Antibody replacements at the surface of PFL_1499

The target is the UPF0260 protein PFL_1499. Its site consists mostly of loops, mixing charged and hydrophobic side chains, and the binder is an antibody Fv with chains VH and VL. All structures and outcomes here are computed, and none is measured.

Target sequence: MAAKVEPFWIRKTLEQLDQDEWESLCDGCGLCCLQKLEDEDDNSVYYTRIACKLLDLKTCQCSDYPNRRDSVPDCIQLTPGKADEFKWLPRTCGYRLVSEGKDLPLWHHLVCGDRDAVHHERISQSGRMLAEGSVAEEDWEDHLIFRAG

Starting design: VH: DVQLQESGPSLVKPSQTLSLTCSVTGDSITNHYWSWIRKFPGNRLEYMGYVDYDGDTDYNPSLKSRISITRDTSKNQYYLDLNSVTTEDTATYYCANNFLDYWGQGTLVTVSA VL: DIVLTQSPATLSVTPGNSVSLSCRASQSVYEYLHWYQQKSHESPRLLIKFVSIRNSGIPSRFSGSGSGTDFTLSINSVETEDFGMYFCQQDIRQPPTFGGGTKLEIK

Folding the sequences together gives this model.
Amino acid sequence: MAAKVEPFWIRKTLEQLDQDEWESLCDGCGLCCLQKLEDEDDNSVYYTRIACKLLDLKTCQCSDYPNRRDSVPDCIQLTPGKADEFKWLPRTCGYRLVSEGKDLPLWHHLVCGDRDAVHHERISQSGRMLAEGSVAEEDWEDHLIFRAG
Amino acid sequence: DVQLQESGPSLVKPSQTLSLTCSVTGDSITNHYWSWIRKFPGNRLEYMGYVDYDGDTDYNPSLKSRISITRDTSKNQYYLDLNSVTTEDTATYYCANNFLDYWGQGTLVTVSA
Amino acid sequence: DIVLTQSPATLSVTPGNSVSLSCRASQSVYEYLHWYQQKSHESPRLLIKFVSIRNSGIPSRFSGSGSGTDFTLSINSVETEDFGMYFCQQDIRQPPTFGGGTKLEIK
């Protein structure tokens, strides 16, 4: 019988992915580009709805992705070698799910073929963000969303 | 602080179009998404849809053939039109921001012959 | 649509006592579960966002817990201003939906 061809994110390890496959794991939800706050007492990390200055708030795409670290030096770069750090990523994130050996959600564009499904399912932060400069940093704690991790 | 205020007629006849206005103060409507929600007698809440900061819309599928949400950025207002109403559309209508943490006071619209 | 089922429909309580309100989702909503209070002739007021985060200005006697499909709003030492309707709401999937509500009333 002919062998079933499994999707690359099932067949390959993270280190085996080429650049296009790696970048395609991103669902475009925008969560990793949100500013985060750490609780001083227990070191829990929470997302806020305050977006990185480079993020387009409707499309959830970085406005200068190739040069993003020139303007935002703390911008997170996800690489296969950092897989142990993916636990802080959202539970729906393709990089986290694949690093944990899990399949991608049905709404993920690699599964359903529709890059807009993440927005229709409201996993995407599109329309739920505030621009970085619109809120003073001392007020960011009023804009917590859920815990990272 | 953002404030929202609904306005429009309180009585609409069946088969007509229900039209409401939400006036927004304290922020520009071009900075956010804006929503309409209604509450039926008996305390059932229904999300109706939103208009985004580019003027694009997304509607509850149950209303998609009858609903239109539009805006006028020069007046800082957005609008609800619900076509072909029946008595089952009697409800209190609210406008709200996209986070659903700022709501208008609500306006009761009765659909009655 | 994701159905949110709240129980009980009505909860009678003497002020000073503590209560728990239940919300069950027809499928996982992850952390996208929020709680609202609505008193007579008022607009809904966001109490708890993302399961357990109190909205700004909400008294600490309100707390939320749960995960996946089962969620609880707890009110420690109910005060007279707490009586009214309570709704859970999900926004993981379009359209956002609300539970049928729990009426909190004086015993």
């Amino acid at each position: 019988m002919a062998a079933k061809v499994e999707p690359f994110w099932i067949r390959k390890t993270l280190e085996q992915l080429d650049q296009d496959e790696w970048e395609s794991l991103c669902d475009g939800c925008g969560l990793c580009c949100l500013q985060k706050l750490e609780d001083e007492d227990d070191n829990s990390v929470y997302y806020t709805r305050i977006a990185c200055k480079l993020l387009d708030l409707k499309t959830c795409q970085c406005s200068d992705y190739p040069n993003r670290r020139d303007s935002v030096p703390d911008c997170i770069q996800l690489t296969p070698g950092k897989a142990d750090e993916f636990k802080w990523l959202p539970r729906t994130c393709g990089y986290r799910l694949v690093s944990e050996g899990k399949d991608l959600p049905l709404w993920h564009h690699l599964v359903c073929g529709d890059r807009d499904a993440v927005h229709h399912e409201r996993i995407s932060q599109s329309g739920r963000m505030l621009a970085e400069g619109s809120v003073a940093e001392e007020d960011w704690e009023d804009h917590l969303i859920f815990r990272a991790g | 602080d953002v404030q929202l205020q609904e306005s429009g007629p309180s009585l609409v006849k069946p088969s007509q179009t229900l039209s409401l206005t939400c006036s927004v103060t304290g922020d520009s409507i071009t900075n956010h998404y804006w929503s309409w929600i209604r509450k039926f007698p008996g305390n059932r809440l229904e999300y109706m849809g939103y208009v985004d900061y580019d003027g694009d819309t997304d509607y509850n599928p149950s209303l998609k053939s009858r609903i239109s949400i539009t805006r006028d950025t020069s007046k800082n207002q957005y609008y609800l039109d619900l076509n072909s109403v029946t008595t089952e559309d009697t409800a209190t209508y609210y406008c709200a921001n996209n986070f659903l943490d700022y709501w208008g006071q609500g306006t009761l619209v009765t659909v009655s012959a | 649509d994701i159905v949110l089922t709240q129980s009980p429909a009505t909860l009678s309580v003497t002020p000073g006592n503590s209560v728990s309100l239940s919300c069950r989702a027809s499928q996982s909503v992850y952390e996208y579960l929020h709680w609202y209070q609505q008193k007579s002739h008022e607009s809904p007021r966001l109490l708890i966002k993302f399961v357990s985060i109190r909205n700004s200005g909400i008294p600490s006697r309100f707390s939320g817990s749960g995960s996946g499909t089962d969620f609880t709003l707890s009110i420690n030492s109910v005060e007279t201003e707490d009586f009214g309707m309570y709704f859970c709401q999900q926004d993981i999937r379009q359209p956002p939906t609300f539970g049928g509500g729990t009426k909190l009333e004086i015993k």

Numbering runs sequentially along each chain, without an antibody scheme. Residues marked VH or VL are the binder's; all others are the target's. Each mutant is made from, and compared with, the best design so far, initially the starting design.

What happens on changing VL tyrosine 32 to threonine and VL isoleucine 92 to tyrosine?

Result: The pair is predicted to be strongly deleterious. Originally VL Tyr32 hydrogen-bonds to Gln125 and lies against Arg128 and Phe146, while VL Ile92 touches Ile123. Threonine is probably too short to span those partners, but the mutant cannot be placed reliably, and either replacement could be responsible.

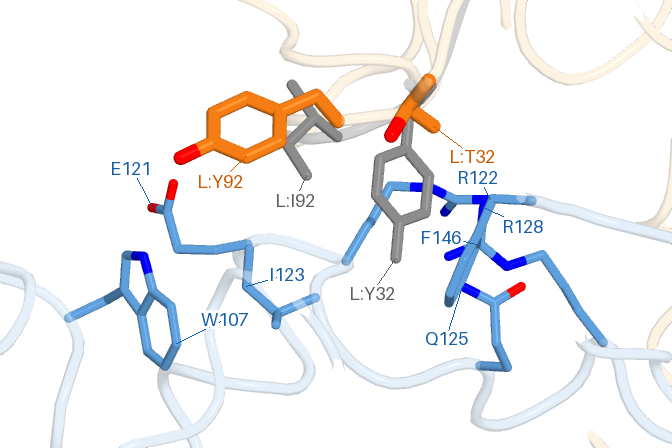
VL tyrosine 32 to threonine and isoleucine 92 to tyrosine near Ile123, Gln125, Arg128 and Phe146, with old side chains gray, new ones orange and target residues blue. Only one of the repeated predictions is pictured each time, with dashes for its possible hydrogen bonds; the description keeps to bonds found in a majority of the models.

How does VH asparagine 98 to aspartate fare with VL tyrosine 32 to glutamine?

Result: Predicted affinity is lower. VH Asn98 hydrogen-bonds to the Gly127 backbone, and aspartate lacks its donor group. Glutamine can hydrogen-bond but has no ring to offer Arg128 and Phe146. With the pose uncertain, both explanations are tentative.

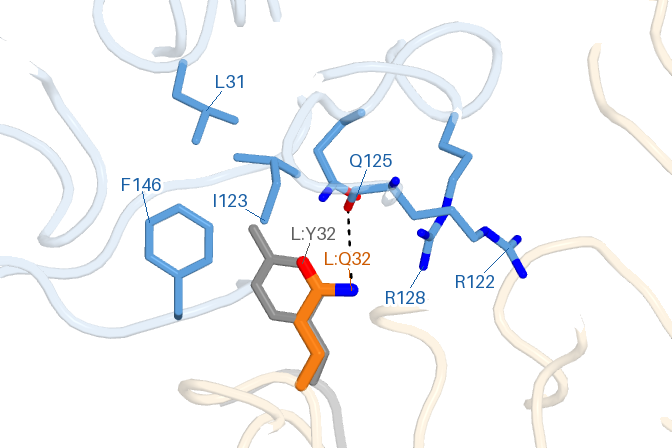
VL tyrosine 32 to glutamine near Gln125, Arg128 and Phe146.

What about VH aspartate 56 to glutamate with VH phenylalanine 99 to tyrosine?

Result: This mutant comes out far behind in the prediction. VH Asp56 forms a salt bridge with Lys58, and VH Phe99 nestles among Arg49, Arg128, Met129 and Leu130. Both replacements are conservative, yet no dependable pose emerges.

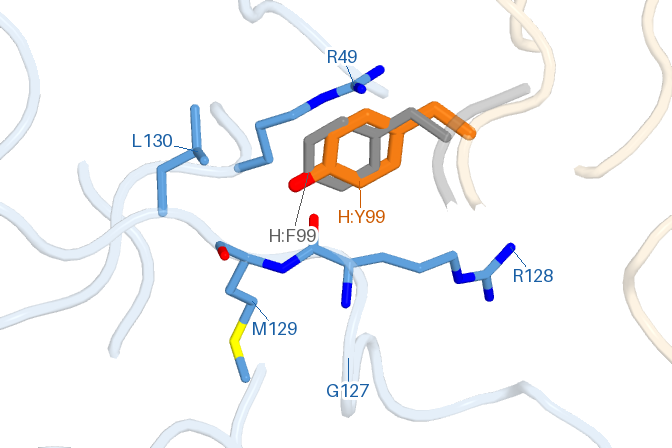
VH phenylalanine 99 to tyrosine near Arg49, Arg128, Met129 and Leu130.

And VH phenylalanine 99 to tyrosine with VL glutamate 31 to aspartate?

Result: The combination is predicted to be deleterious. VL Glu31 pairs with Arg91 and touches Phe146, which a shorter acid might struggle to reach. The new contacts are unresolved, and the added hydroxyl at VH 99 could equally matter.

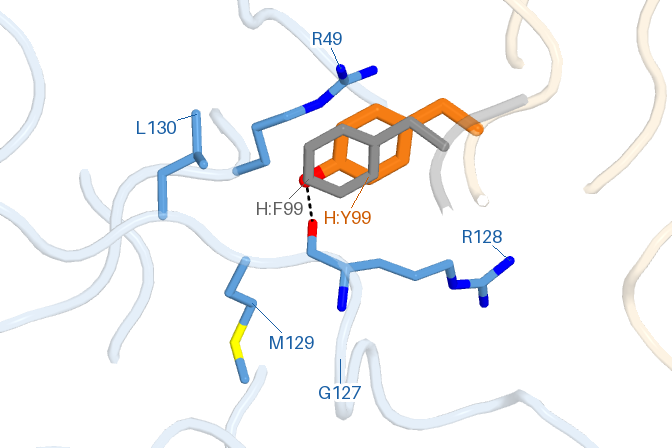
VH phenylalanine 99 to tyrosine beside Arg49 and the Gly127 to Leu130 stretch.

What follows from VH aspartate 101 to glycine plus VL tyrosine 32 to glutamate?

Result: Predicted affinity is much lower. Glycine cannot make the salt bridge from VH Asp101 to Arg49, and glutamate substitutes a charge for the ring against Arg128 and Phe146. The mutant's placement is doubtful, and the two effects cannot be separated.

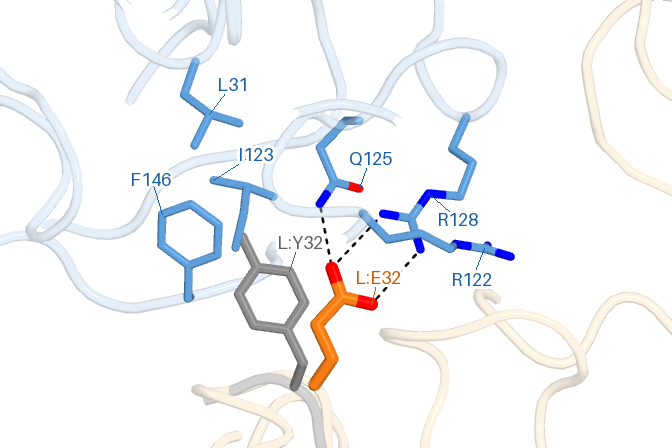
VL tyrosine 32 to glutamate near Gln125, Arg128 and Phe146.

What does VH phenylalanine 99 to tyrosine do alone?

Result: It comes out behind in the prediction. One added hydroxyl is enough to leave the pose uncertain, suggesting that the niche beside Met129 and Leu130 fits phenylalanine closely.

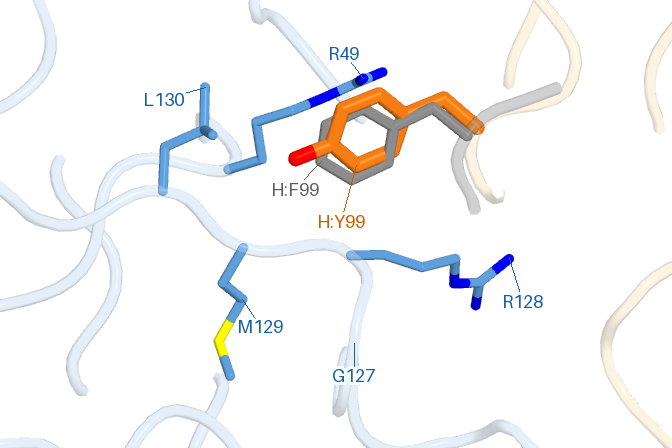
The single replacement VH phenylalanine 99 to tyrosine near Arg49, Arg128, Met129 and Leu130.

How does VH tyrosine 33 to aspartate fare with VL tyrosine 32 to phenylalanine?

Result: The prediction puts this pair far behind. VH Tyr33 hydrogen-bonds to Ser126 and covers Gly127, which a small acid could hardly match. Phenylalanine keeps the VL ring but lacks the hydroxyl for Gln125. No trustworthy pose shows which matters more.

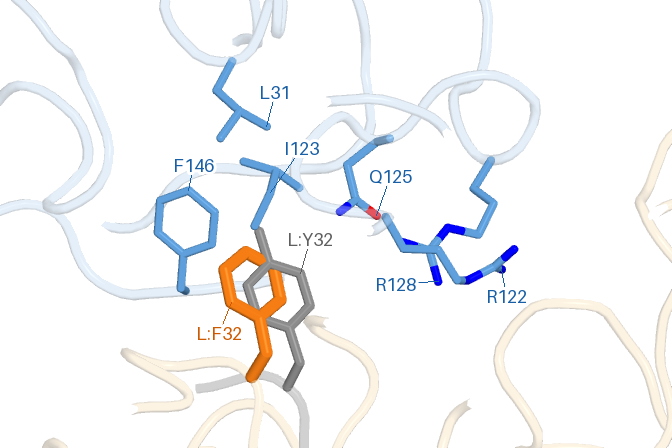
VL tyrosine 32 to phenylalanine near Gln125, Arg128 and Phe146.

What does VH aspartate 56 to glutamate do alone?

Result: Predicted affinity is lower. The charge is unchanged, so the extra length may misalign the salt bridge to Lys58, though the new geometry is unresolved. This replacement and tyrosine at VH 99 each carry a cost, consistent with their larger joint loss.

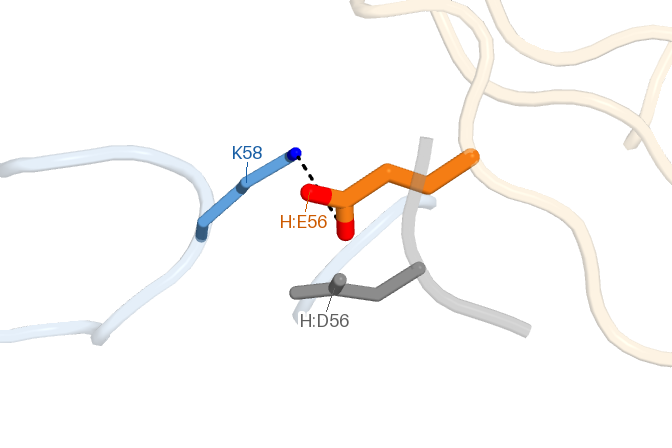
VH aspartate 56 to glutamate near Lys58.

What about VH phenylalanine 99 to asparagine with VL lysine 49 to tyrosine?

Result: Together they are predicted to be highly deleterious. Asparagine offers little nonpolar surface to Met129 and Leu130. The framework residue VL Lys49 sits near the like-charged Arg49, but also hydrogen-bonds to the backbones of Asp142 and Leu144, so replacing it may sacrifice more than it relieves. The pose is unreliable, and neither replacement is isolated.

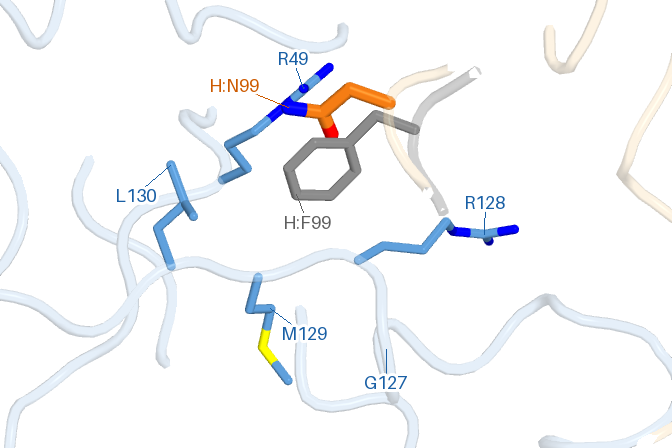
VH phenylalanine 99 to asparagine, laid onto the earlier pose, near Arg49, Arg128, Met129 and Leu130.

What is the effect of VH aspartate 101 to tyrosine?

Result: Predicted affinity is far lower, and no clear binding mode remains. Tyrosine, like glycine earlier, cannot form a salt bridge with Arg49, which suggests that the negative charge matters here.

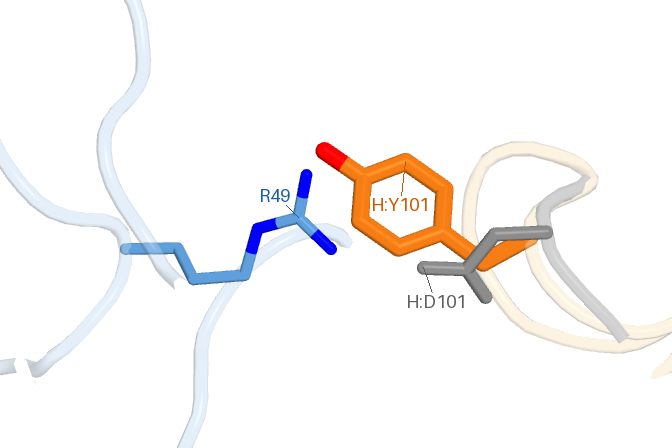
VH aspartate 101 to tyrosine, laid onto the earlier pose, near Arg49.

How does VH phenylalanine 99 to tryptophan compare?

Result: The replacement is predicted to be deleterious. Its contacts are uncertain, but the larger ring may crowd Arg128, Met129 and Leu130. Every alternative tried here alters both size and polarity, so either could explain the preference for phenylalanine.

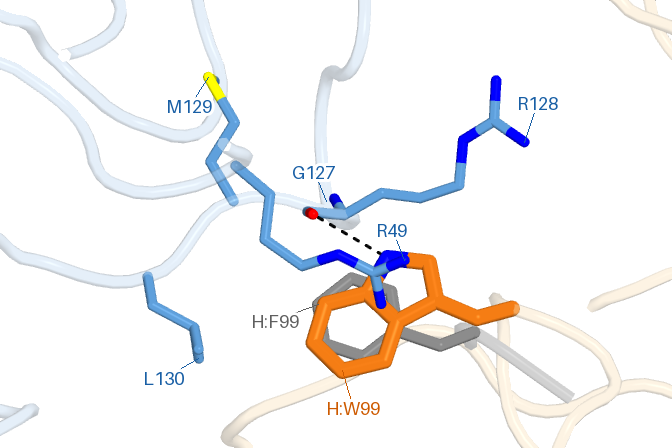
VH phenylalanine 99 to tryptophan near Arg49, Arg128, Met129 and Leu130.

What happens with VH aspartate 52 to tyrosine?

Result: The mutant comes out behind in the prediction, without a settled pose. VH Asp52 joins VH Asp54 and VH Asp56 around Lys58, and a bulky neutral ring probably disrupts this acidic cluster.

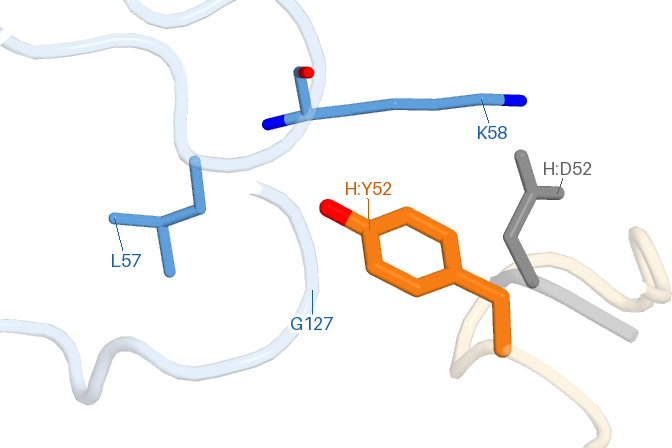
VH aspartate 52 to tyrosine near Leu57, Lys58 and Gly127.

What follows from VH threonine 57 to alanine plus VL tyrosine 30 to aspartate?

Result: The pair is predicted to be strongly beneficial and becomes the best design so far. VH 57 has no lasting target contact before or after. VL Tyr30 rests against Thr92, whereas the aspartate has no consistent partner, and VL Ile92 also loses its contact with Ile123. These contacts do not explain the gain, and neither replacement can be credited alone.

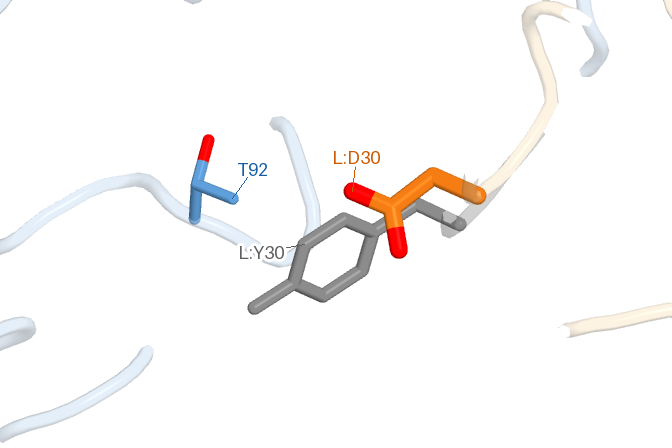
VL tyrosine 30 to aspartate near Thr92.

What does VH tyrosine 50 to aspartate do?

Result: It is predicted to be roughly neutral and is not kept. Neither side chain engages the target steadily, which probably explains why so different a residue is tolerated.

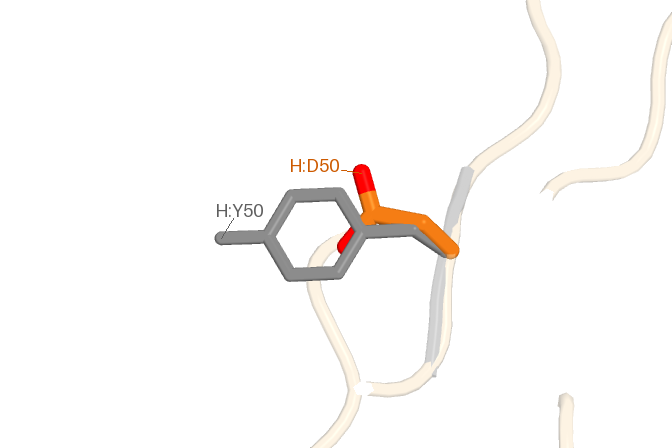
VH tyrosine 50 to aspartate, with the old binder laid onto the new pose and no target residue close enough to draw.

And VH histidine 32 to glutamine?

Result: Predicted affinity is higher, and the replacement is kept. The histidine only grazes Leu130, while glutamine settles against it, perhaps because its flexible chain fits better. VH Asn31 also gains contact with Ser134, although VH Asn98 loses its hydrogen bond to the Gly127 backbone.

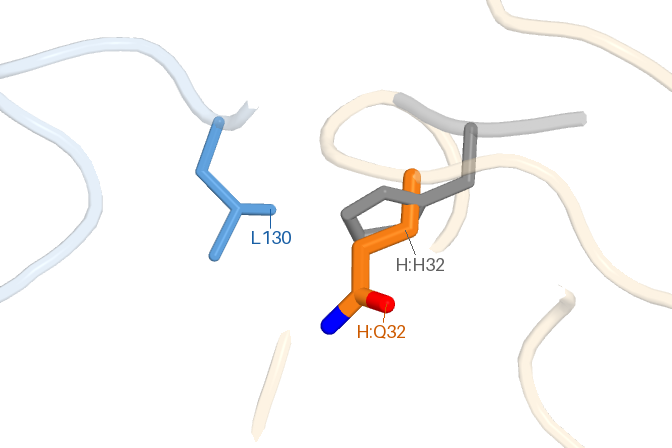
VH histidine 32 to glutamine near Leu130.

The best design overall carries VH Gln32, VH Ala57 and VL Asp30. It comes out far ahead of the start in the prediction, with moderate confidence in its interface.

Final design: VH: DVQLQESGPSLVKPSQTLSLTCSVTGDSITNQYWSWIRKFPGNRLEYMGYVDYDGDADYNPSLKSRISITRDTSKNQYYLDLNSVTTEDTATYYCANNFLDYWGQGTLVTVSA VL: DIVLTQSPATLSVTPGNSVSLSCRASQSVDEYLHWYQQKSHESPRLLIKFVSIRNSGIPSRFSGSGSGTDFTLSINSVETEDFGMYFCQQDIRQPPTFGGGTKLEIK

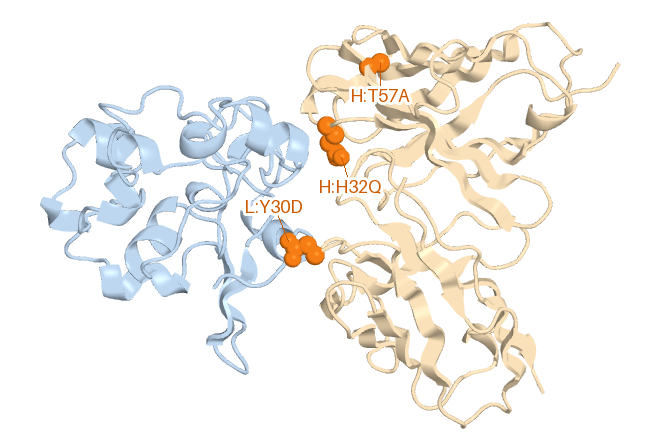
The whole final complex, with the target pale blue, the binder pale orange and the changed side chains as orange spheres.

For this target, the predictions favor acids facing its basic residues: VH Asp101 at Arg49, and VH Asp52, Asp54 and Asp56 around Lys58. Along the stretch from Gly127 to Leu130, they favor phenylalanine at VH 99 and glutamine at VH 32. VH Tyr33 over Gly127 and VL Tyr32 against Gln125, Arg128 and Phe146 also appear worth keeping, though they are changed only in double mutants. VL Lys49, Phe50 and Ile53 supply backbone hydrogen bonds and nonpolar packing between Asp142 and Phe146. VH Ala57 and VL Asp30 are favored as a pair, for reasons that remain unclear.

The predictions argue against tyrosine at VH 52 or 101, a longer acid at VH 56, and a larger or more polar ring at VH 99.